The target was an isomerase from Streptomyces.

Target sequence: MPLITVDHSAGLDERLDHDGLAGAVHQACVDKVAARIPACKTTFRSAGENVVGDGAEPVQVLHVEIALLAGRTEEAKAALAETVLGLLPAHIQDPAGVHLSVEVRDLDPAYRSAIA

Starting antibody Fv, with heavy (HC) and light (LC) chains each numbered sequentially: VH: EVQLQESGPSLVKPSQTLSLTCSVTGDSITGGDWSWIRKFPGNKLEYMGYINYRGSTNYHPSLKSRISITRDTSKNQHYLQLSSVTTEDTATYYCANEFLSYWGEGTLVTVSA VL: DIVLTQSPATLSVTPGDSVSLSCRASQSVGYFLHWYQQKSHESPRLLIKYALISESGIPSRFSGSGSGTDFTLSINSVETEDFGMYFCQQSQSRPLTFGGGTKLEIK

Predicted structure:
Amino acid sequence: MPLITVDHSAGLDERLDHDGLAGAVHQACVDKVAARIPACKTTFRSAGENVVGDGAEPVQVLHVEIALLAGRTEEAKAALAETVLGLLPAHIQDPAGVHLSVEVRDLDPAYRSAIA
Amino acid sequence: EVQLQESGPSLVKPSQTLSLTCSVTGDSITGGDWSWIRKFPGNKLEYMGYINYRGSTNYHPSLKSRISITRDTSKNQHYLQLSSVTTEDTATYYCANEFLSYWGEGTLVTVSA
Amino acid sequence: DIVLTQSPATLSVTPGDSVSLSCRASQSVGYFLHWYQQKSHESPRLLIKYALISESGIPSRFSGSGSGTDFTLSINSVETEDFGMYFCQQSQSRPLTFGGGTKLEIK
């Protein structure tokens, strides 16, 4: 059940290909950690304010968190993170200078989900 | 930290099979894809192929009839076999991870009568 | 196969100079272009991945730019340890291919 969150600077609001990015990340989860497309969920969050370093220059940031059910090896999670990092520039207009990061983590064993 | 080390014979006769081992430490080979690359005299690099985390392979088309990449997950090793070698196969052989961000030290294999 | 053409073949410079190395792809590789350094008797070292992103631990004087078919590796203020071979590599299409290299040497 990959839960994917894309947290980014508001300066990227008009520069992101939301559908293309989410689709590429969902496919990476299938390819790298045997996820199923219907189980992949991506939420985009636009930050109203961000500060990078000493705040001297406006820097745009984008961070992807991918939460998985536990049980994958560290190498599989690292491969997923690296694969997703490589996908990001193509889904951002003018990506040079954007600070990019990806984290893969395990969901808490108490995690529950349903469709209402 | 992931570390890779190639081993095998440094001299192979024409028409024989070149066989190399890549030993991986610091992580399991079942979590990623693993590659072989060679560098010819004259600094030409060639990507030879990979074995993925499920054990499936993909090979450079020019090598497809002669190459085999396999693995032994219990030893955390993967292997290169290149059959029917000629002097044109003389090169330094490297193993690397999927992203080519971790490389072994390389091993020179000379094909000579 | 995607052919990567690197230029110049050799670049002779004095430490402290700033230089640019070119890699041109025979068809678009998007951002799937990577730069490696290889010094004598060493294995290749990844410098820049996905055209723009520095690998962890790479000095900030190295930077990458470009997309599609035209790519540049820039070295601001070359240091003596920077002399060696530089290769580009594409990962957009199989088979993965490398450029022919640029030799950075002391003038």
């Amino acid at each position: 059940m990959p839960l994917i969150t894309v947290d980014h600077s508001a300066g990227l609001d008009e520069r992101l290909d939301h559908d293309g990015l989410a689709g590429a990340v969902h496919q990476a989860c299938v390819d790298k950690v045997a996820a199923r497309i219907p189980a992949c969920k991506t939420t985009f969050r636009s930050a109203g304010e961000n500060v990078v370093g000493d705040g001297a220059e406006p820097v745009q940031v984008l961070h992807v968190e991918i939460a998985l059910l536990a049980g994958r090896t560290e190498e599989a999670k690292a491969a997923l993170a690296e694969t997703v990092l490589g996908l990001l520039p193509a889904h951002i207009q003018d990506p040079a200078g954007v600070h990019l990061s990806v984290e893969v983590r395990d969901l808490d064993p108490a995690y529950r989900s349903a469709i209402a | 930290e992931v570390q890779l080390q190639e081993s095998g014979p440094s001299l192979v006769k024409p028409s024989q099979t070149l066989s190399l081992t890549c030993s991986v430490t610091g992580d399991s080979i079942t979590g990623g894809d693993w590659s072989w690359i060679r560098k010819f005299p004259g600094n030409k690099l060639e990507y030879m192929g990979y074995i993925n985390y499920r054990g499936s392979t993909n090979y450079h088309p020019s090598l497809k009839s002669r190459i085999s990449i396999t693995r032994d997950t219990s030893k955390n090793q993967h292997y290169l076999q290149l059959s029917s070698v000629t002097t044109e196969d003389t090169a330094t052989y490297y193993c690397a991870n999927e992203f080519l961000s971790y490389w072994g030290e390389g091993t020179l294999v000379t094909v000579s009568a | 196969d995607i052919v990567l053409t690197q230029s110049p073949a050799t670049l002779s410079v004095t430490p402290g100079d700033s230089v640019s190395l070119s890699c041109r792809a025979s068809q678009s590789v998007g951002y799937f272009l990577h730069w490696y350094q290889q010094k004598s008797h060493e294995s290749p070292r990844l410098l820049i991945k996905y055209a723009l992103i520095s690998e962890s631990g790479i000095p900030s004087r190295f930077s990458g730019s470009g997309s599609g078919t035209d790519f540049t590796l820039s070295i601001n203020s070359v240091e003596t340890e920077d002399f060696g071979m530089y290769f580009c590599q594409q990962s957009q299409s199989r088979p993965l291919t490398f450029g022919g290299g640029t030799k950075l040497e002391i003038k």

All structures were computed, and the effect of each sequence change was inferred from a model's assessment of the interface rather than measured.

The first mutant, HC G32R+E98F with LC K49Q+L52Y, ranked far lower than the starting design, which remained the baseline. HC Glu98 and LC Lys49 had formed salt bridges with the target's Lys32 and Glu82, respectively, and neither replacement carried a charge. The model could not place the mutant reliably, so the lost charge pairs were a plausible but unproven cause.

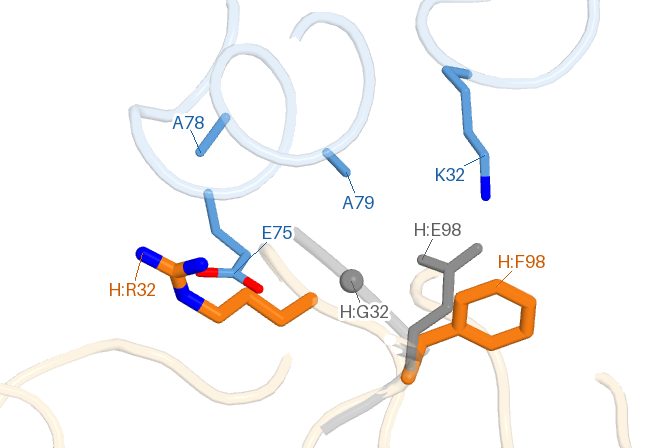
HC E98F+G32R overlaid on the baseline pose near target Lys32 and Glu75, with old side chains gray, new ones orange and target residues blue. Dashes in these pictures mark polar contacts in a single prediction; the text follows the consensus of the predictions, so the two can differ.

HC G31S+Y53F with LC F32Q was predicted to improve binding and became the baseline. LC Phe32 had only grazed the target's Gly86 and Leu87, whereas glutamine hydrogen-bonded to the Gly86 backbone, something a phenyl ring cannot do. HC Ser31 lay against the target's Glu75, replacing the glycine's backbone hydrogen bond with Ala76, and HC Phe53 lacked the hydroxyl that had bonded to the backbone of target Asp31. Those earlier bonds were apparently dispensable, although no single swap could be credited with the gain.

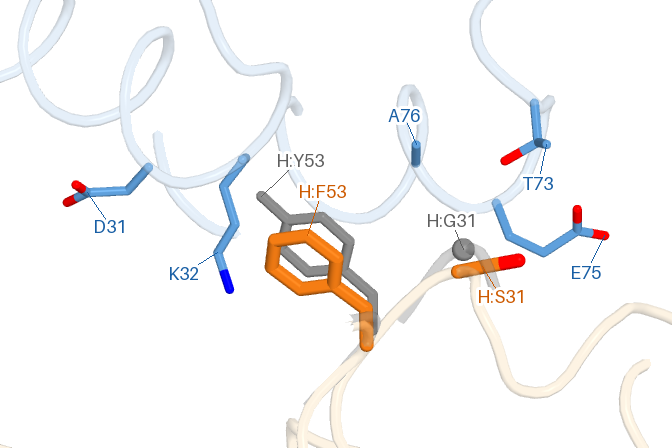
HC G31S+Y53F beside target Asp31, Glu75 and Ala76.

With HC S31N+F99Y and LC Y31N+L52Q, predicted affinity fell sharply. HC Phe99 had rested on the target's Ala79 and Glu82, LC Tyr31 on its Pro89, Ala90 and Pro95, and LC Leu52 on Pro95. No dependable pose emerged, but small amides were probably poor partners for the nonpolar proline rings.

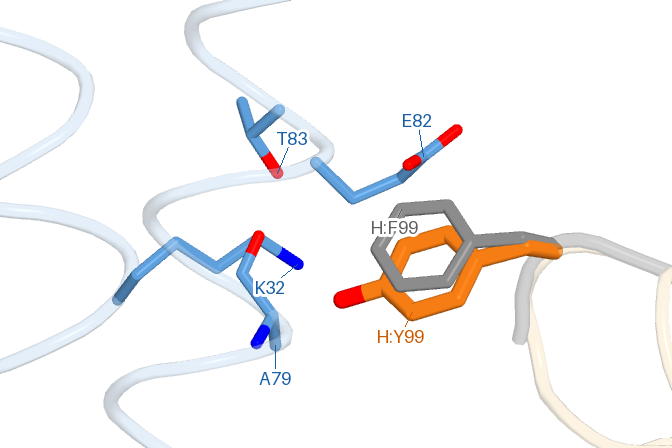
HC F99Y overlaid on the baseline pose near target Ala79 and Glu82.

HC G26Y with LC Q32S+I53F ranked far below the baseline, and its binding geometry was uncertain. Serine may have been too short to preserve the bond from LC Gln32 to the target's Gly86 backbone. A rigid ring may also have fitted poorly where LC Ile53 had met target Leu85.

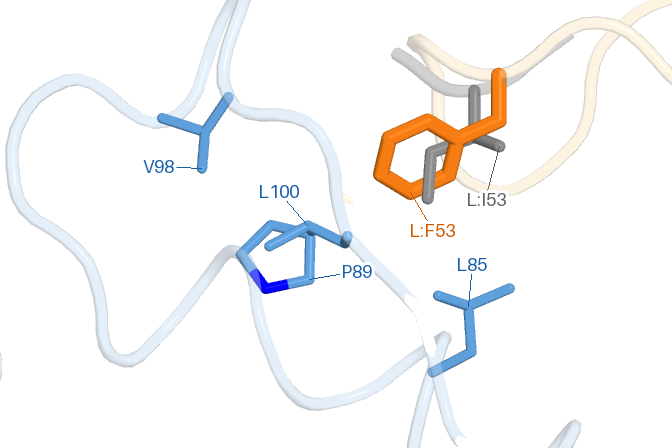
LC I53F near target Leu85 and Pro89.

Predicted affinity fell for HC S56G+S101R with LC Q32K+I53M. HC Arg101 gained a salt bridge with the target's Glu82, and LC Met53 touched Pro89 as well as Leu85, while HC position 56 stayed out of contact. LC Lys32, however, lost the hydrogen bond to the target's Gly86 and found no lasting substitute. That loss may have mattered, and the added contacts were evidently no guarantee of improvement.

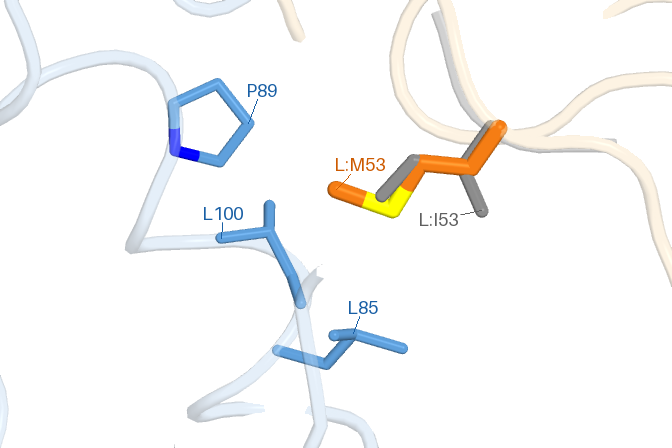
LC I53M with target Leu85, Pro89 and Leu100.

The combination of HC F99T and LC Y50N+I53F was predicted to impair binding severely. It removed the HC Phe99 ring from the target's Ala79 and Glu82, along with LC Tyr50, which had covered Gly86 and hydrogen-bonded to Glu82. Glycine leaves a helix backbone exposed to a flat ring, and asparagine would offer less cover, although the model gave no trustworthy pose in which to check this.

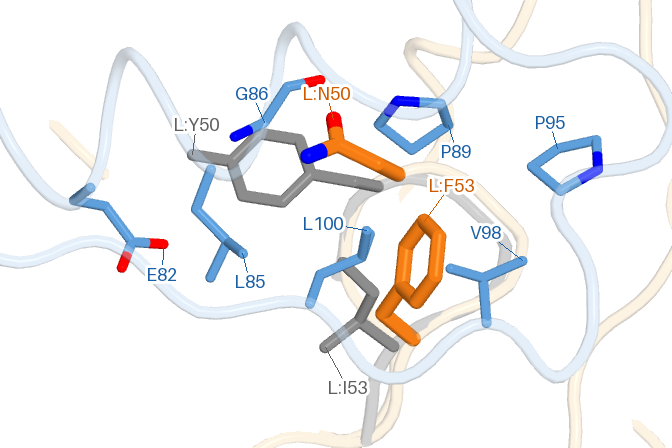
LC Y50N+I53F overlaid on the baseline pose near target Glu82, Leu85 and Gly86.

HC G26H+S31T with LC K49R+I53M ranked lower than the baseline. LC Arg49 preserved the salt bridge with the target's Glu82, HC Thr31 touched Thr73 in addition to Glu75, and LC Met53 again reached Pro89. HC His26 lost only the glycine's marginal contact with target Glu75, so the contacts did not explain the decline.

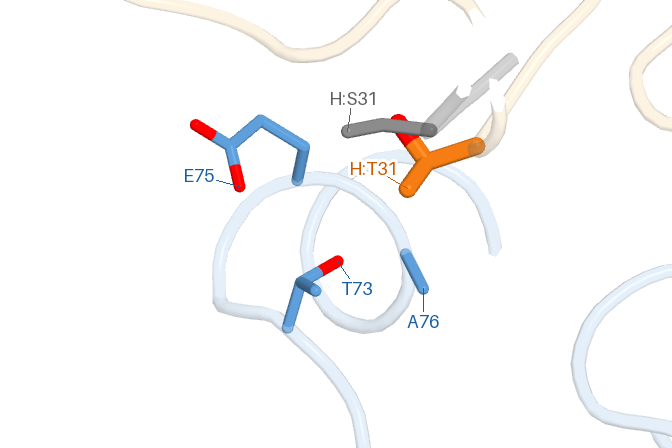
HC S31T beside target Thr73, Glu75 and Ala76.

A steep drop in predicted affinity followed HC D27P+F53Y with LC Y31E+L52R. Both LC swaps put charges where uncharged side chains had covered the target's surface from Pro89 to Pro95, and burying a charge against proline is usually costly. Proline at HC position 27 could also have distorted its loop. With the pose unresolved, these explanations could not be separated.

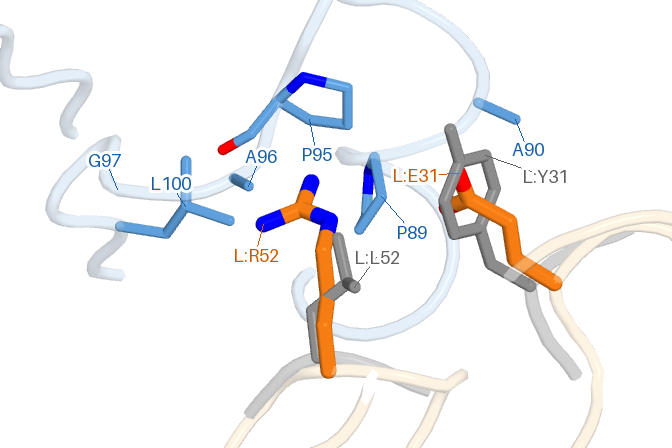
LC Y31E+L52R overlaid on the baseline pose near target Pro89, Ala90 and Pro95.

Predicted affinity rose with HC G32V+S56G and LC I53M+Q92E, and this mutant became the baseline. HC Val32 supplied a compact nonpolar group against the target's Glu75, where glycine had made no stable contact, and the flexible LC Met53 spanned target Leu85 and Pro89. HC Gly56 and LC Glu92 had no persistent partners. Since LC I53M and HC S56G had also appeared in lower-ranked mutants, their value could not be judged apart from the accompanying swaps.

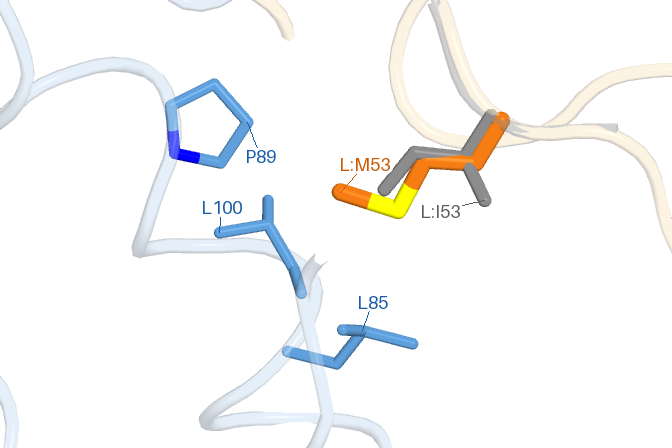
LC I53M with target Leu85, Pro89 and Leu100.

HC S31N+F53I with LC Y31R+Y50D ranked much lower and could not be positioned with confidence. Charged residues replaced the tyrosines over the target's Pro89 and Gly86, and LC Asp50 may additionally have been repelled by nearby target Glu82. The mutant also gave up HC Ser31, which in the new baseline hydrogen-bonded to the target's Thr73.

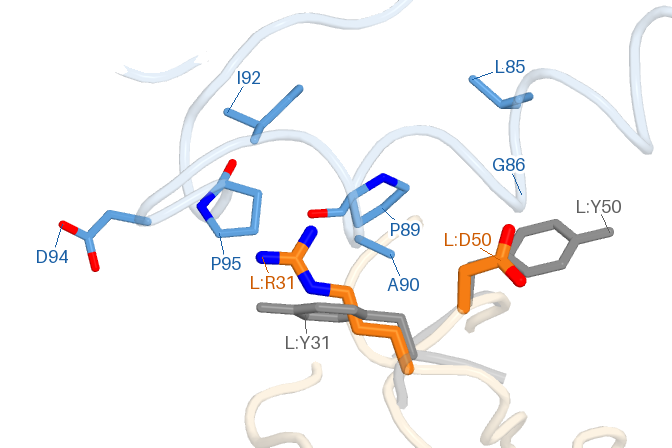
LC Y31R+Y50D overlaid on the baseline pose near target Gly86, Pro89 and Pro95.

For HC S31V+V32F with LC Y50Q, the model predicted greatly impaired binding. Valine lacked the hydroxyl that HC Ser31 had offered to the target's Thr73, and phenylalanine may have crowded the place where HC Val32 met Glu75. The LC Tyr50 ring was also removed from target Gly86. No settled pose was available to show which change mattered.

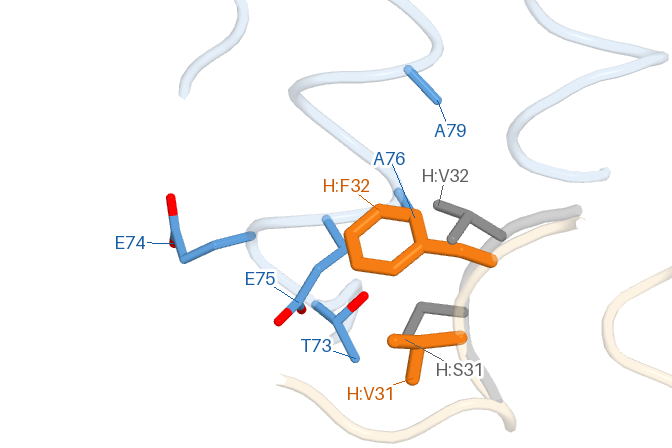
HC V32F+S31V overlaid on the baseline pose near target Thr73 and Glu75.

HC D27Q+S31R+F53V with LC Y50E likewise ranked far lower, without a well-defined complex. Removing the charge of HC Asp27 and adding HC Arg31 might have complemented the target's Glu75. Any such benefit was presumably outweighed, perhaps by arginine's bulk in the serine's place or by an acid replacing LC Tyr50 near target Glu82.

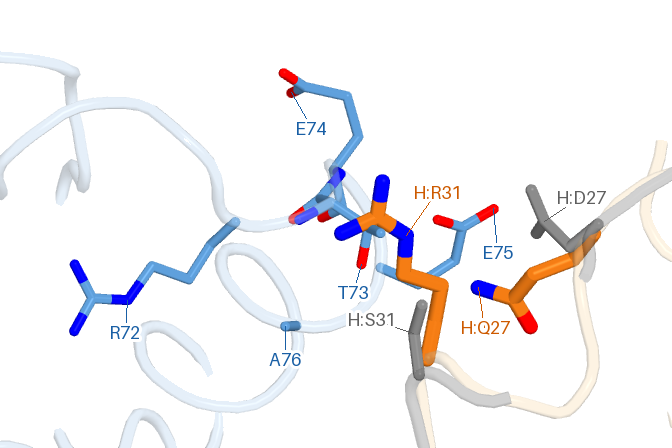
HC S31R+D27Q overlaid on the baseline pose near target Thr73 and Glu75.

Predicted affinity dropped heavily with HC E98Q and LC Y50E+M53K. Glutamine retained the shape of HC Glu98 but could not form its salt bridge with the target's Lys32. The LC swaps brought charges to positions that had packed against target Gly86, Leu85 and Pro89. Each was a plausible liability, though the mutant's placement was too uncertain to distinguish them.

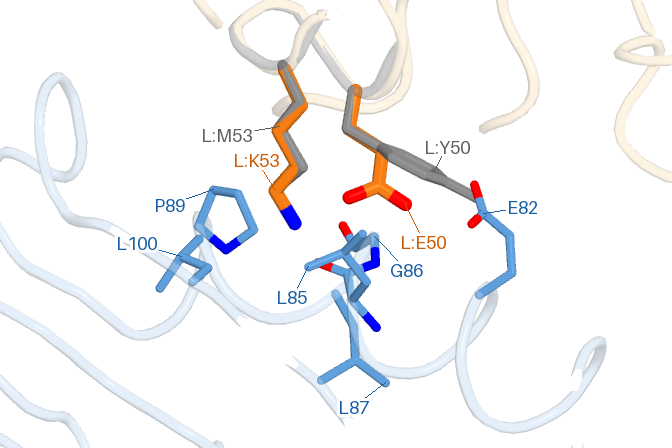
LC M53K+Y50E overlaid on the baseline pose near target Glu82, Leu85, Gly86 and Pro89.

HC D27G+S101T with LC S54L+R94Q ranked higher and was adopted as the baseline. HC Asp27 had pressed a negative charge close to the target's Glu75, whereas glycine only brushed that residue. The other swapped positions made no sustained target contact before or after. Relief of repulsion was therefore the simplest reading, although indirect effects of the other swaps could not be excluded.

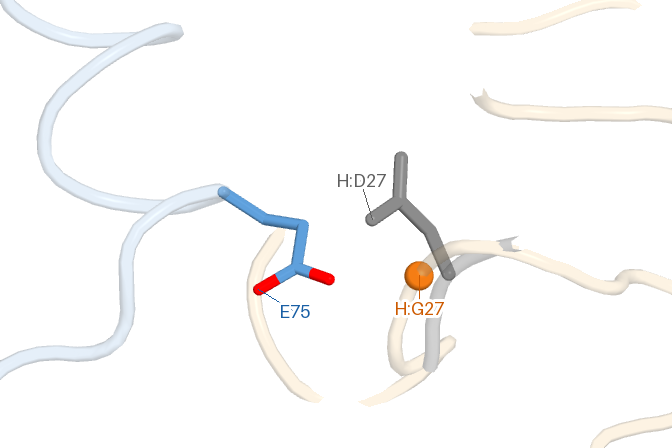
HC D27G beside target Glu75.

HC S28K+V32H+F99Q with LC Y31M was predicted to impair binding markedly and yielded no reliable pose. HC Ser28 had made a backbone-mediated hydrogen bond with the target's Glu75, against which HC Val32 had packed. The mutant also lost the HC Phe99 ring from target Ala79 and Glu82 and the LC Tyr31 ring from the proline patch. Flexible glutamine and methionine may have reproduced those broad surfaces poorly.

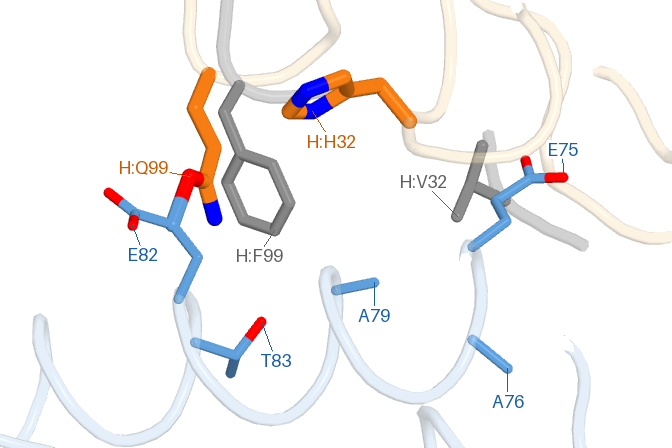
HC F99Q+V32H overlaid on the baseline pose near target Glu75, Ala79 and Glu82.

The best design overall thus carried HC D27G+G31S+G32V+Y53F+S56G+S101T and LC F32Q+I53M+S54L+Q92E+R94Q. It ranked far above the starting antibody, and its interface was predicted with confidence.

Final sequence: VH: EVQLQESGPSLVKPSQTLSLTCSVTGGSITSVDWSWIRKFPGNKLEYMGYINFRGGTNYHPSLKSRISITRDTSKNQHYLQLSSVTTEDTATYYCANEFLTYWGEGTLVTVSA VL: DIVLTQSPATLSVTPGDSVSLSCRASQSVGYQLHWYQQKSHESPRLLIKYALMLESGIPSRFSGSGSGTDFTLSINSVETEDFGMYFCQQSESQPLTFGGGTKLEIK

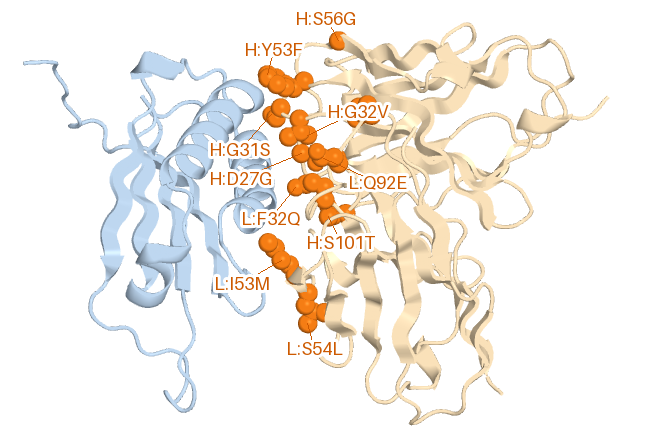
The final complex, with the target pale blue, the binder pale orange and side chains that differ from the start shown as orange spheres.

The predictions favored a binder that covered the target's helical face and adjoining loop with aromatic and nonpolar side chains: HC Phe99 over Ala79 and Glu82, LC Tyr50 over Gly86, and LC Tyr31 over Pro89, Ala90 and Pro95. Beside these rings, LC Met53 covered target Leu85 and Pro89, and LC Leu52 covered Pro95 and Ala96. The favored polar anchors were an acid at HC position 98 for the target's Lys32, a base at LC position 49 for Glu82, which also hydrogen-bonded to LC Tyr50, and glutamine at LC position 32 for the Gly86 backbone. Around the target's Thr73 and Glu75, the model preferred small, uncharged residues, namely HC Gly27, Ser28, Ser31 and Val32.

The predictions disfavored replacing the three central rings, neutralizing the salt bridges, putting charges on the leucine and proline surface, and placing bulky residues at HC positions 31 and 32. They also suggested keeping acids away from the target's Glu75 and Glu82. Because every mutant combined several swaps, these preferences described favored combinations rather than the established effects of single residues.